The target was V-set and transmembrane domain-containing protein 5, from Amniota, possibly just one domain of it: MGSPEDAQDKHMRWARGSAGQGVSLYIPQSAINATVEEDILLSVEYSCHGVPTIVWRYTSNWGVQKIVEWKPGTQANISQSHKDRVCTFDNGSIQLFSVGVRDSGYYVITVTESLGSSQFGTIVLHVSESTTEEIELQDVEC

The starting binder was this nanobody: DVQLQASGGGSVQAGGSLRLSCVASQNIFKFFLLGWYRQVPGSQRERVALIVDIYILYAGSVEGRFTISRDNAKNSIYLQMNNLKPEDSAVYYCRALTLDDYWGQGTQVTVSS

The predicted pose of the binder on its target:
């Protein structure tokens, strides 16, 4: 029969792999197409030990900018450029309100544990003028 | 703390090529942004080429002529610059960004007509 000590080692080995890297990050939709004035959910899910610090940054041809920083369960520190245009969720997601063409770009989330382990992921957002999309929808009428 | 060492600049005739290298003192897989910027004296640094996560961005003025790449095993990022023009003359800086923002010391590129 198998040794009892081998069974105990299996538990230690499995837990060590999971706990050692800390942060996992899942992004259901990493590319979003929107039209101007839409409200857009940048949806993520994460897991880690403890309460992390979450940062969203925006990167485009026009610059790099922090949008918001918070620890889930506390008040978010929203940058002045996005004040009243962003809300945060405990799962790490953010909603952008009333997007424009200049909101097109790369939105990077970073999730950092208190001990320094971190993970990042990217959602690409393309915002277009609404007239082209509306014309195409009319052409596909039932 | 992360240090970035840029190299590969030099003087070249218009139409020529150069390859810039930037070696990091730590593993580069942890940075969500790696890239090259350039600066002409008296101007702000401008974006040339970026790797953002899995996406690559180029300034319009260099697209099709420049290629950014990375080698995680060598902790390096590269900029292959082909068909160089006098307006490409600048100091080129590599950048690595995570929570902190790191810049290389720069390497001079001079393109003569």
């Amino acid at each position: 029969m198998g040794s009892p000590e081998d069974a105990q080692d299996k538990h230690m080995r499995w837990a060590r792999g999971s706990a050692g890297q800390g942060v996992s990050l899942y992004i259901p939709q990493s590319a979003i197409n929107a039209t101007v004035e839409e409200d857009i959910l940048l949806s993520v899910e994460y897991s880690c030990h403890g309460v992390p610090t979450i940062v969203w940054r925006y990167t485009s041809n026009w610059g790099v900018q922090k949008i918001v920083e918070w620890k889930p369960g506390t008040q978010a520190n929203i940058s002045q450029s996005h004040k009243d245009r962003v809300c945060t969720f405990d799962n790490g997601s953010i909603q952008l309100f009333s997007v424009g063409v200049r909101d097109s770009g790369y939105y990077v989330i970073t999730v950092t544990e208190s001990l320094g382990s971190s993970q990042f992921g990217t959602i690409v957002l393309h915002v277009s003028e609404s007239t082209t999309e509306e014309i195409e929808l009319q052409d596909v009428e039932c | 703390d992360v240090q970035l060492q840029a190299s590969g600049g030099g003087s070249v005739q218009a139409g020529g090529s150069l390859r810039l290298s930037c070696v990091a003192s730590q593993n580069i897989f942890k940075f969500f942004l790696l890239g090259w910027y350039r600066q002409v004296p008296g101007s702000q640094r401008e974006r040339v080429a970026l790797i953002v996560d899995i996406y690559i961005l180029y300034a319009g003025s260099v697209e099709g002529r420049f290629t950014i790449s990375r080698d995680n095993a060598k902790n390096s990022i590269y900029l292959q610059m082909n068909n160089l023009k006098p307006e490409d003359s600048a100091v080129y800086y590599c950048r690595a960004l995570t929570l902190d923002d790191y810049w290389g010391q720069g390497t001079q590129v001079t393109v003569s007509s």

The site was mostly a strand surface, including target residues Arg57, Thr59, Val64, Tyr106, Val108, Phe120 and Thr122, with the loop residue Asn61 alongside. The nanobody approached it with Phe32 from CDR1, Asp53, Tyr55 and Leu57 from CDR2, Leu97 from CDR3 and framework Arg47. Numbering runs sequentially along each chain, without an antibody scheme. All structures and binding effects here were computed, and none was measured in an experiment.

## Step 1: positions 52 and 97

The binder received leucine in place of Val52, which only grazed target Thr59, Tyr106 and Val108, and methionine in place of Leu97, which rested on target Val64. The modelled interface improved, and both mutations were kept.

Leu52 now packed against all three neighbours, suggesting that its extra carbon closed a gap. Met97 stayed on Val64. Nearby, the backbones of binder residues 98 and 99 gained hydrogen bonds to target Arg57, and binder Leu99 reached target Thr112. Neither mutation could be credited alone.

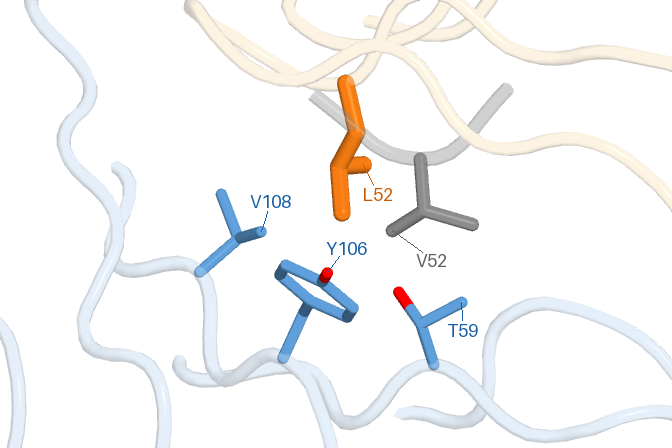
Leucine in place of Val52 beside target Thr59, Tyr106 and Val108, with the old side chain gray, the new one orange and target residues blue. The close-ups each come from a single predicted structure, whose polar contacts are dashed; the discussion ignores those that don't recur across predictions.

## Step 2: positions 29 and 32

CDR1 took tyrosine in place of Phe29, which lay against target Ser18, and leucine in place of Phe32, which contacted target Arg57, Val108, Thr110 and Phe120. The result was a large predicted loss.

No reliable binding pose emerged. Leucine may have covered too little of the patch under Phe32, although the hydroxyl added at position 29 could also have mattered.

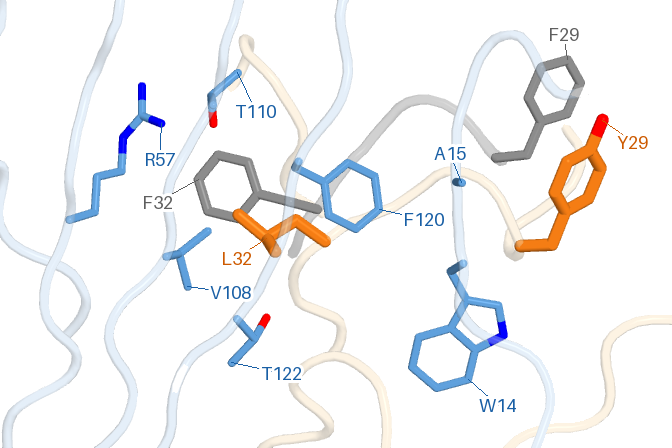
Leucine in place of Phe32 and tyrosine in place of Phe29, with target residues including Arg57, Val108 and Phe120.

## Step 3: position 98

Next came leucine in place of Thr98, a CDR3 residue whose backbone hydrogen-bonded to target Arg57. Predicted affinity rose, and Leu98 joined the working design.

The backbone bond survived, and the new side chain packed against target Ser118. The longer, nonpolar leucine probably covered surface that threonine could not reach.

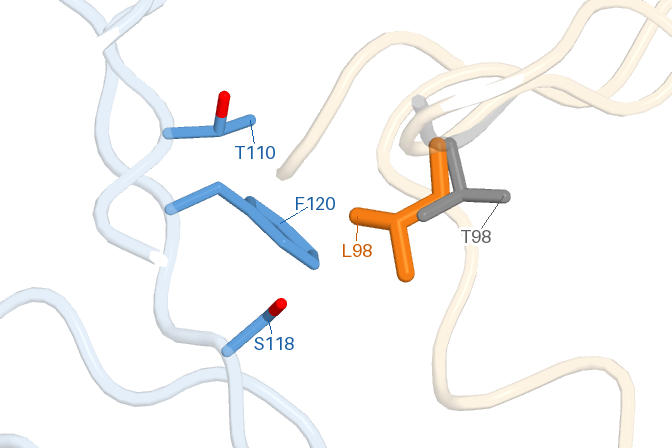
Leucine in place of Thr98, near target Thr110, Ser118 and Phe120.

## Step 4: position 57

This step put tyrosine in place of Leu57, the CDR2 residue leaning on target Tyr106. The modelled interface deteriorated sharply.

Tyr57 still touched Tyr106 and added both packing and a hydrogen bond with target Asn61, but the binder shifted. Accommodating the ring may have disturbed the wider fit, since the local contacts alone did not explain the loss.

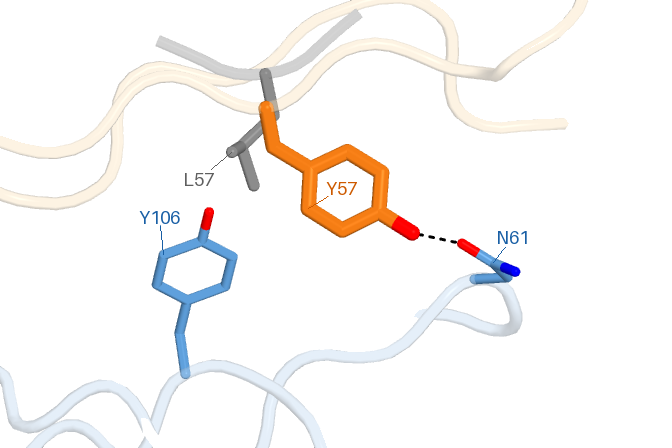
Tyrosine in place of Leu57, beside target Asn61 and Tyr106.

## Step 5: position 32

The single mutation was serine in place of Phe32, whose ring sat on target Arg57, Val108, Thr110 and Phe120. It was predicted to impair binding severely.

The binder could no longer be placed with confidence. A small polar side chain presumably left this largely nonpolar patch uncovered. That fitted step 2, and this time the loss belonged to position 32 alone.

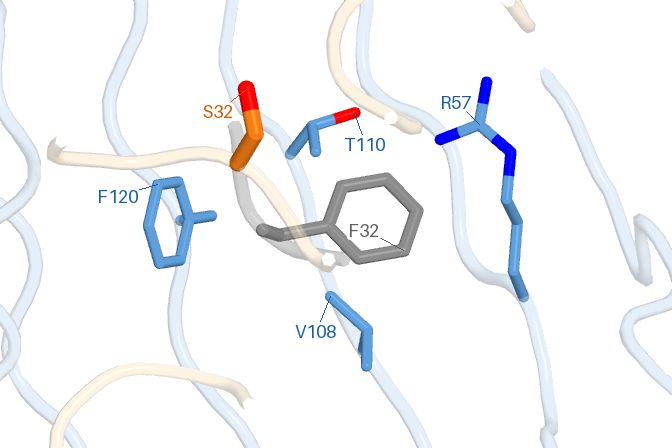
Serine in place of Phe32, overlaid on the earlier pose with target Arg57, Val108, Thr110 and Phe120.

## Step 6: positions 55 and 97

Leucine in place of Tyr55 was paired with tyrosine in place of Met97. Tyr55 had packed on target Tyr106 and Thr122, and Met97 on target Arg57 and Val64. Predicted affinity fell steeply.

The pose became uncertain. Losing a flat ring at 55 or replacing a flexible chain with a bulky ring at 97 could each have been responsible.

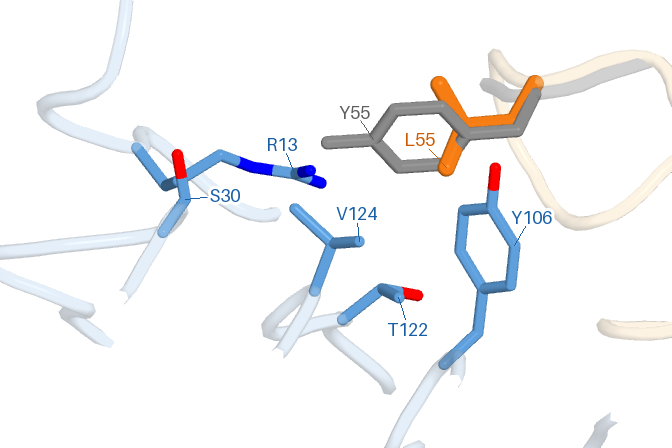
Leucine in place of Tyr55, overlaid on the earlier pose with target residues including Tyr106, Thr122 and Val124.

## Step 7: position 53

Here CDR2 carried isoleucine in place of Asp53, which packed against target Phe120 and Thr122 and hydrogen-bonded to both the backbone and side chain of Thr122. This was predicted to be highly damaging.

No dependable pose was found. An isoleucine side chain cannot form hydrogen bonds, so it probably removed an anchor on the target strand.

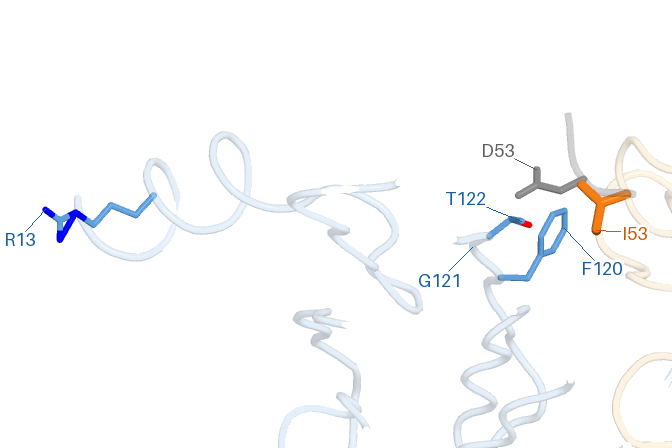
Isoleucine in place of Asp53, near target Phe120, Gly121 and Thr122.

## Step 8: positions 53 and 55

This step combined asparagine in place of Asp53, the hydrogen-bond partner of target Thr122, with valine in place of Tyr55, which lay on Thr122 and Tyr106. A large predicted loss followed.

The complex had no convincing arrangement. Asparagine keeps aspartate's shape without its charge, but because the ring at 55 went too, this did not show that the charge was essential.

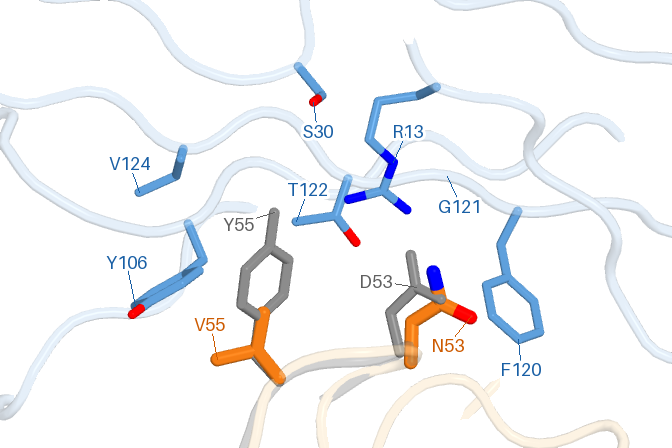
Asparagine in place of Asp53 and valine in place of Tyr55, overlaid on the earlier pose near target Tyr106, Phe120 and Thr122.

## Step 9: positions 55 and 95

The mutations were threonine in place of Tyr55, which spanned target Tyr106 and Thr122, and glutamate in place of Arg95, a CDR3 residue that just brushed target Val64. The modelled interface deteriorated greatly.

Thr55 kept only the Tyr106 contact, Glu95 had no stable partner, and binder Asp53 lost its bond to the Thr122 backbone. The ring at 55 may have helped hold Asp53 in position, though the charge reversal at 95 could have contributed.

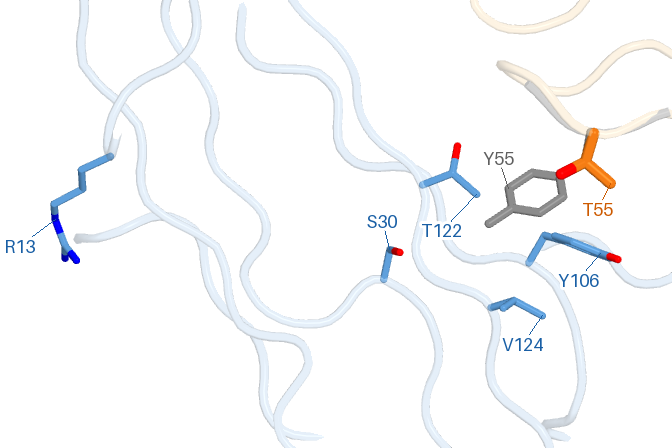
Threonine in place of Tyr55, with target residues including Tyr106, Thr122 and Val124.

## Step 10: position 31

CDR1 received tyrosine in place of Phe31, which made only slight contact with target Phe120. Predicted affinity dropped heavily.

One added hydroxyl left the binder without a trustworthy pose. The sparse contacts of Phe31 offered no explanation.

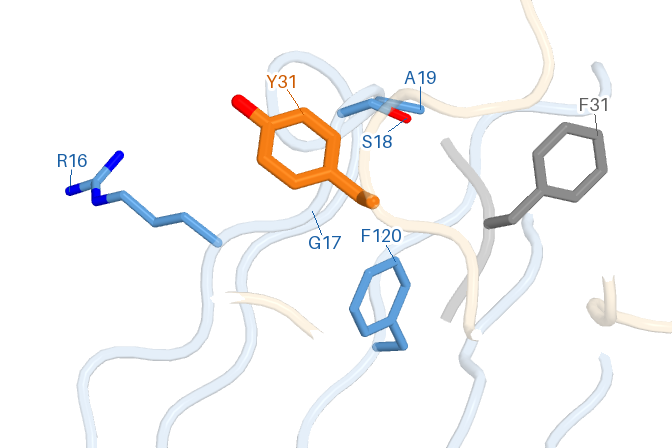
Tyrosine in place of Phe31, overlaid on the earlier pose beside target Arg16 to Ala19 and Phe120.

## Step 11: positions 29 and 50

Leucine in place of Phe29 came with threonine in place of Leu50, in CDR2. At this stage Phe29 only skimmed target Phe120, and Leu50 scarcely reached target Thr59. The pair was predicted to be advantageous and entered the working design.

Leu29 remained marginal, Thr50 made no consistent contact, and the pose shifted. Binder Asp53 now also formed a salt bridge with target Arg16. The smaller side chains may have let the binder settle differently, but their own contacts did not account for the gain.

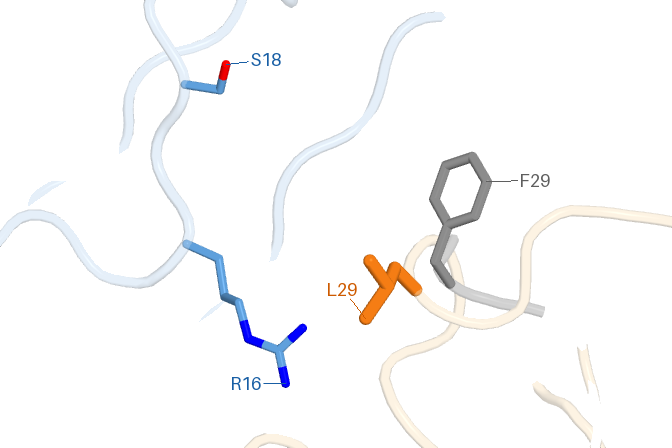
Leucine in place of Phe29, near target Arg16 and Ser18.

## Step 12: positions 52 and 53

CDR2 took isoleucine in place of Leu52, which packed on target Thr59, Tyr106 and Val108, and tyrosine in place of Asp53, which engaged target Arg16, Phe120 and Thr122. Together they were predicted to impair binding badly.

The binder's placement became unreliable. Tyrosine could not supply the salt bridge and was probably too large to reproduce the Thr122 bonds. The effect of isoleucine's different branching could not be separated out.

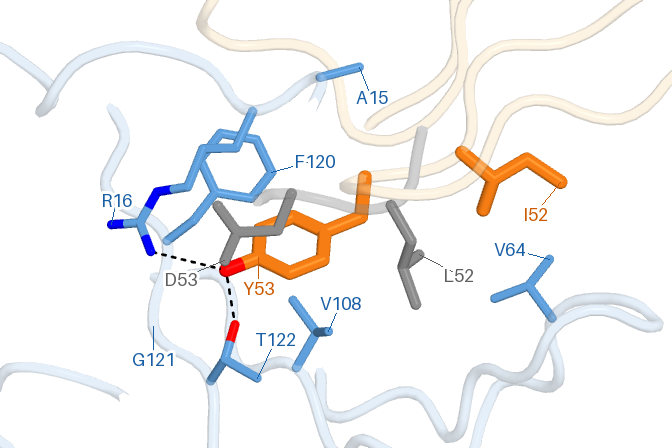
Tyrosine in place of Asp53 and isoleucine in place of Leu52, with target residues including Arg16, Val108, Phe120 and Thr122.

## Step 13: positions 53 and 57

Leucine in place of Asp53 altered the partner of target Arg16, Phe120 and Thr122, while valine in place of Leu57 shortened a side chain touching target Tyr106. The predicted loss was severe.

No credible pose remained. As in step 7, a nonpolar residue at 53 probably left polar target groups unsatisfied, which obscured any effect of Val57.

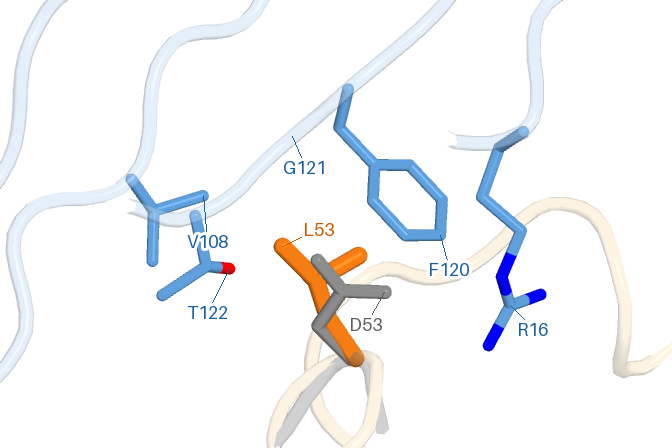
Leucine in place of Asp53, overlaid on the earlier pose with target residues including Arg16, Phe120 and Thr122.

## Step 14: positions 55 and 98

The binder carried glycine in place of Tyr55, which covered target Tyr106 and Thr122, and isoleucine in place of Leu98, which touched target Ser118 and bonded through its backbone to target Arg57. These were predicted to be very damaging.

A well-defined complex was not obtained. Glycine removed the whole side chain and may have loosened CDR2, though Ile98 might have shared the blame.

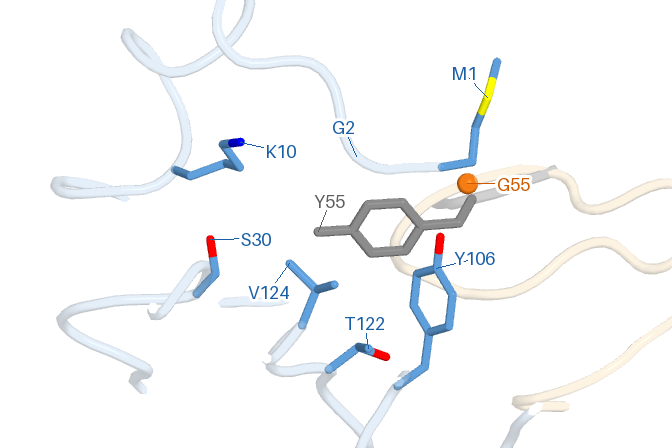
Glycine in place of Tyr55, overlaid on the earlier pose with target residues including Tyr106, Thr122 and Val124.

## Step 15: positions 32 and 97

This step put tryptophan in place of Phe32, which sat on target Arg57, Val108, Thr110 and Phe120, and phenylalanine in place of Met97, which lay on target Arg57 and Val64. The modelled interface deteriorated substantially.

Trp32 traded Thr110 for Val64, and Phe97 made no lasting contact. The binder moved, losing the hydrogen bond from its Arg47 to target Asn61 and the packing of its Leu52 on target Val108. Two bulkier residues near Arg57 probably crowded the site.

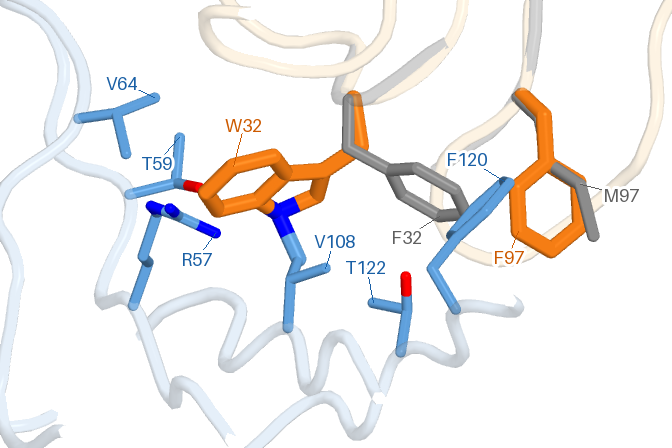
Tryptophan in place of Phe32 and phenylalanine in place of Met97, with the old binder overlaid on the new pose near target Arg57, Val64, Val108 and Phe120.

## The final design

The best design was the one from step 11: DVQLQASGGGSVQAGGSLRLSCVASQNILKFFLLGWYRQVPGSQRERVATILDIYILYAGSVEGRFTISRDNAKNSIYLQMNNLKPEDSAVYYCRAMLLDDYWGQGTQVTVSS

It carried Leu29, Thr50, Leu52, Met97 and Leu98. Its interface was modelled with confidence and represented a large predicted gain over the start.

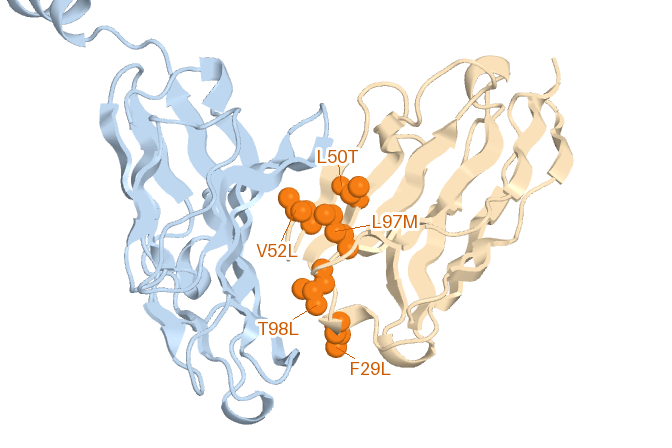
The whole final complex, with the target pale blue, the binder pale orange and the side chains that differ from the start as orange spheres.

## What this target wants

The predictions favored phenylalanine at binder position 32, over target Arg57, Val108, Thr110 and Phe120, and aspartate at 53, bonded to target Thr122 and Arg16. They also favored tyrosine at 55, across target Tyr106 and Thr122, although it was never replaced alone.

Around these, the preferred designs used medium-sized nonpolar side chains: Leu52 and Leu57 at target Tyr106, Met97 at Val64, Leu98 at Ser118 and Leu99 at Thr112. They retained the hydrogen bonds from the CDR3 backbone to target Arg57 and from binder Arg47 to target Asn61, and accepted smaller residues at 29 and 50 as a pair.

The clearest things to avoid, by these predictions, were serine at 32, a hydrophobic residue at 53 and tyrosine at 31 or 57. Smaller residues at 55, tryptophan at 32 and aromatic rings at 97 also fared poorly, but only ever appeared alongside another mutation.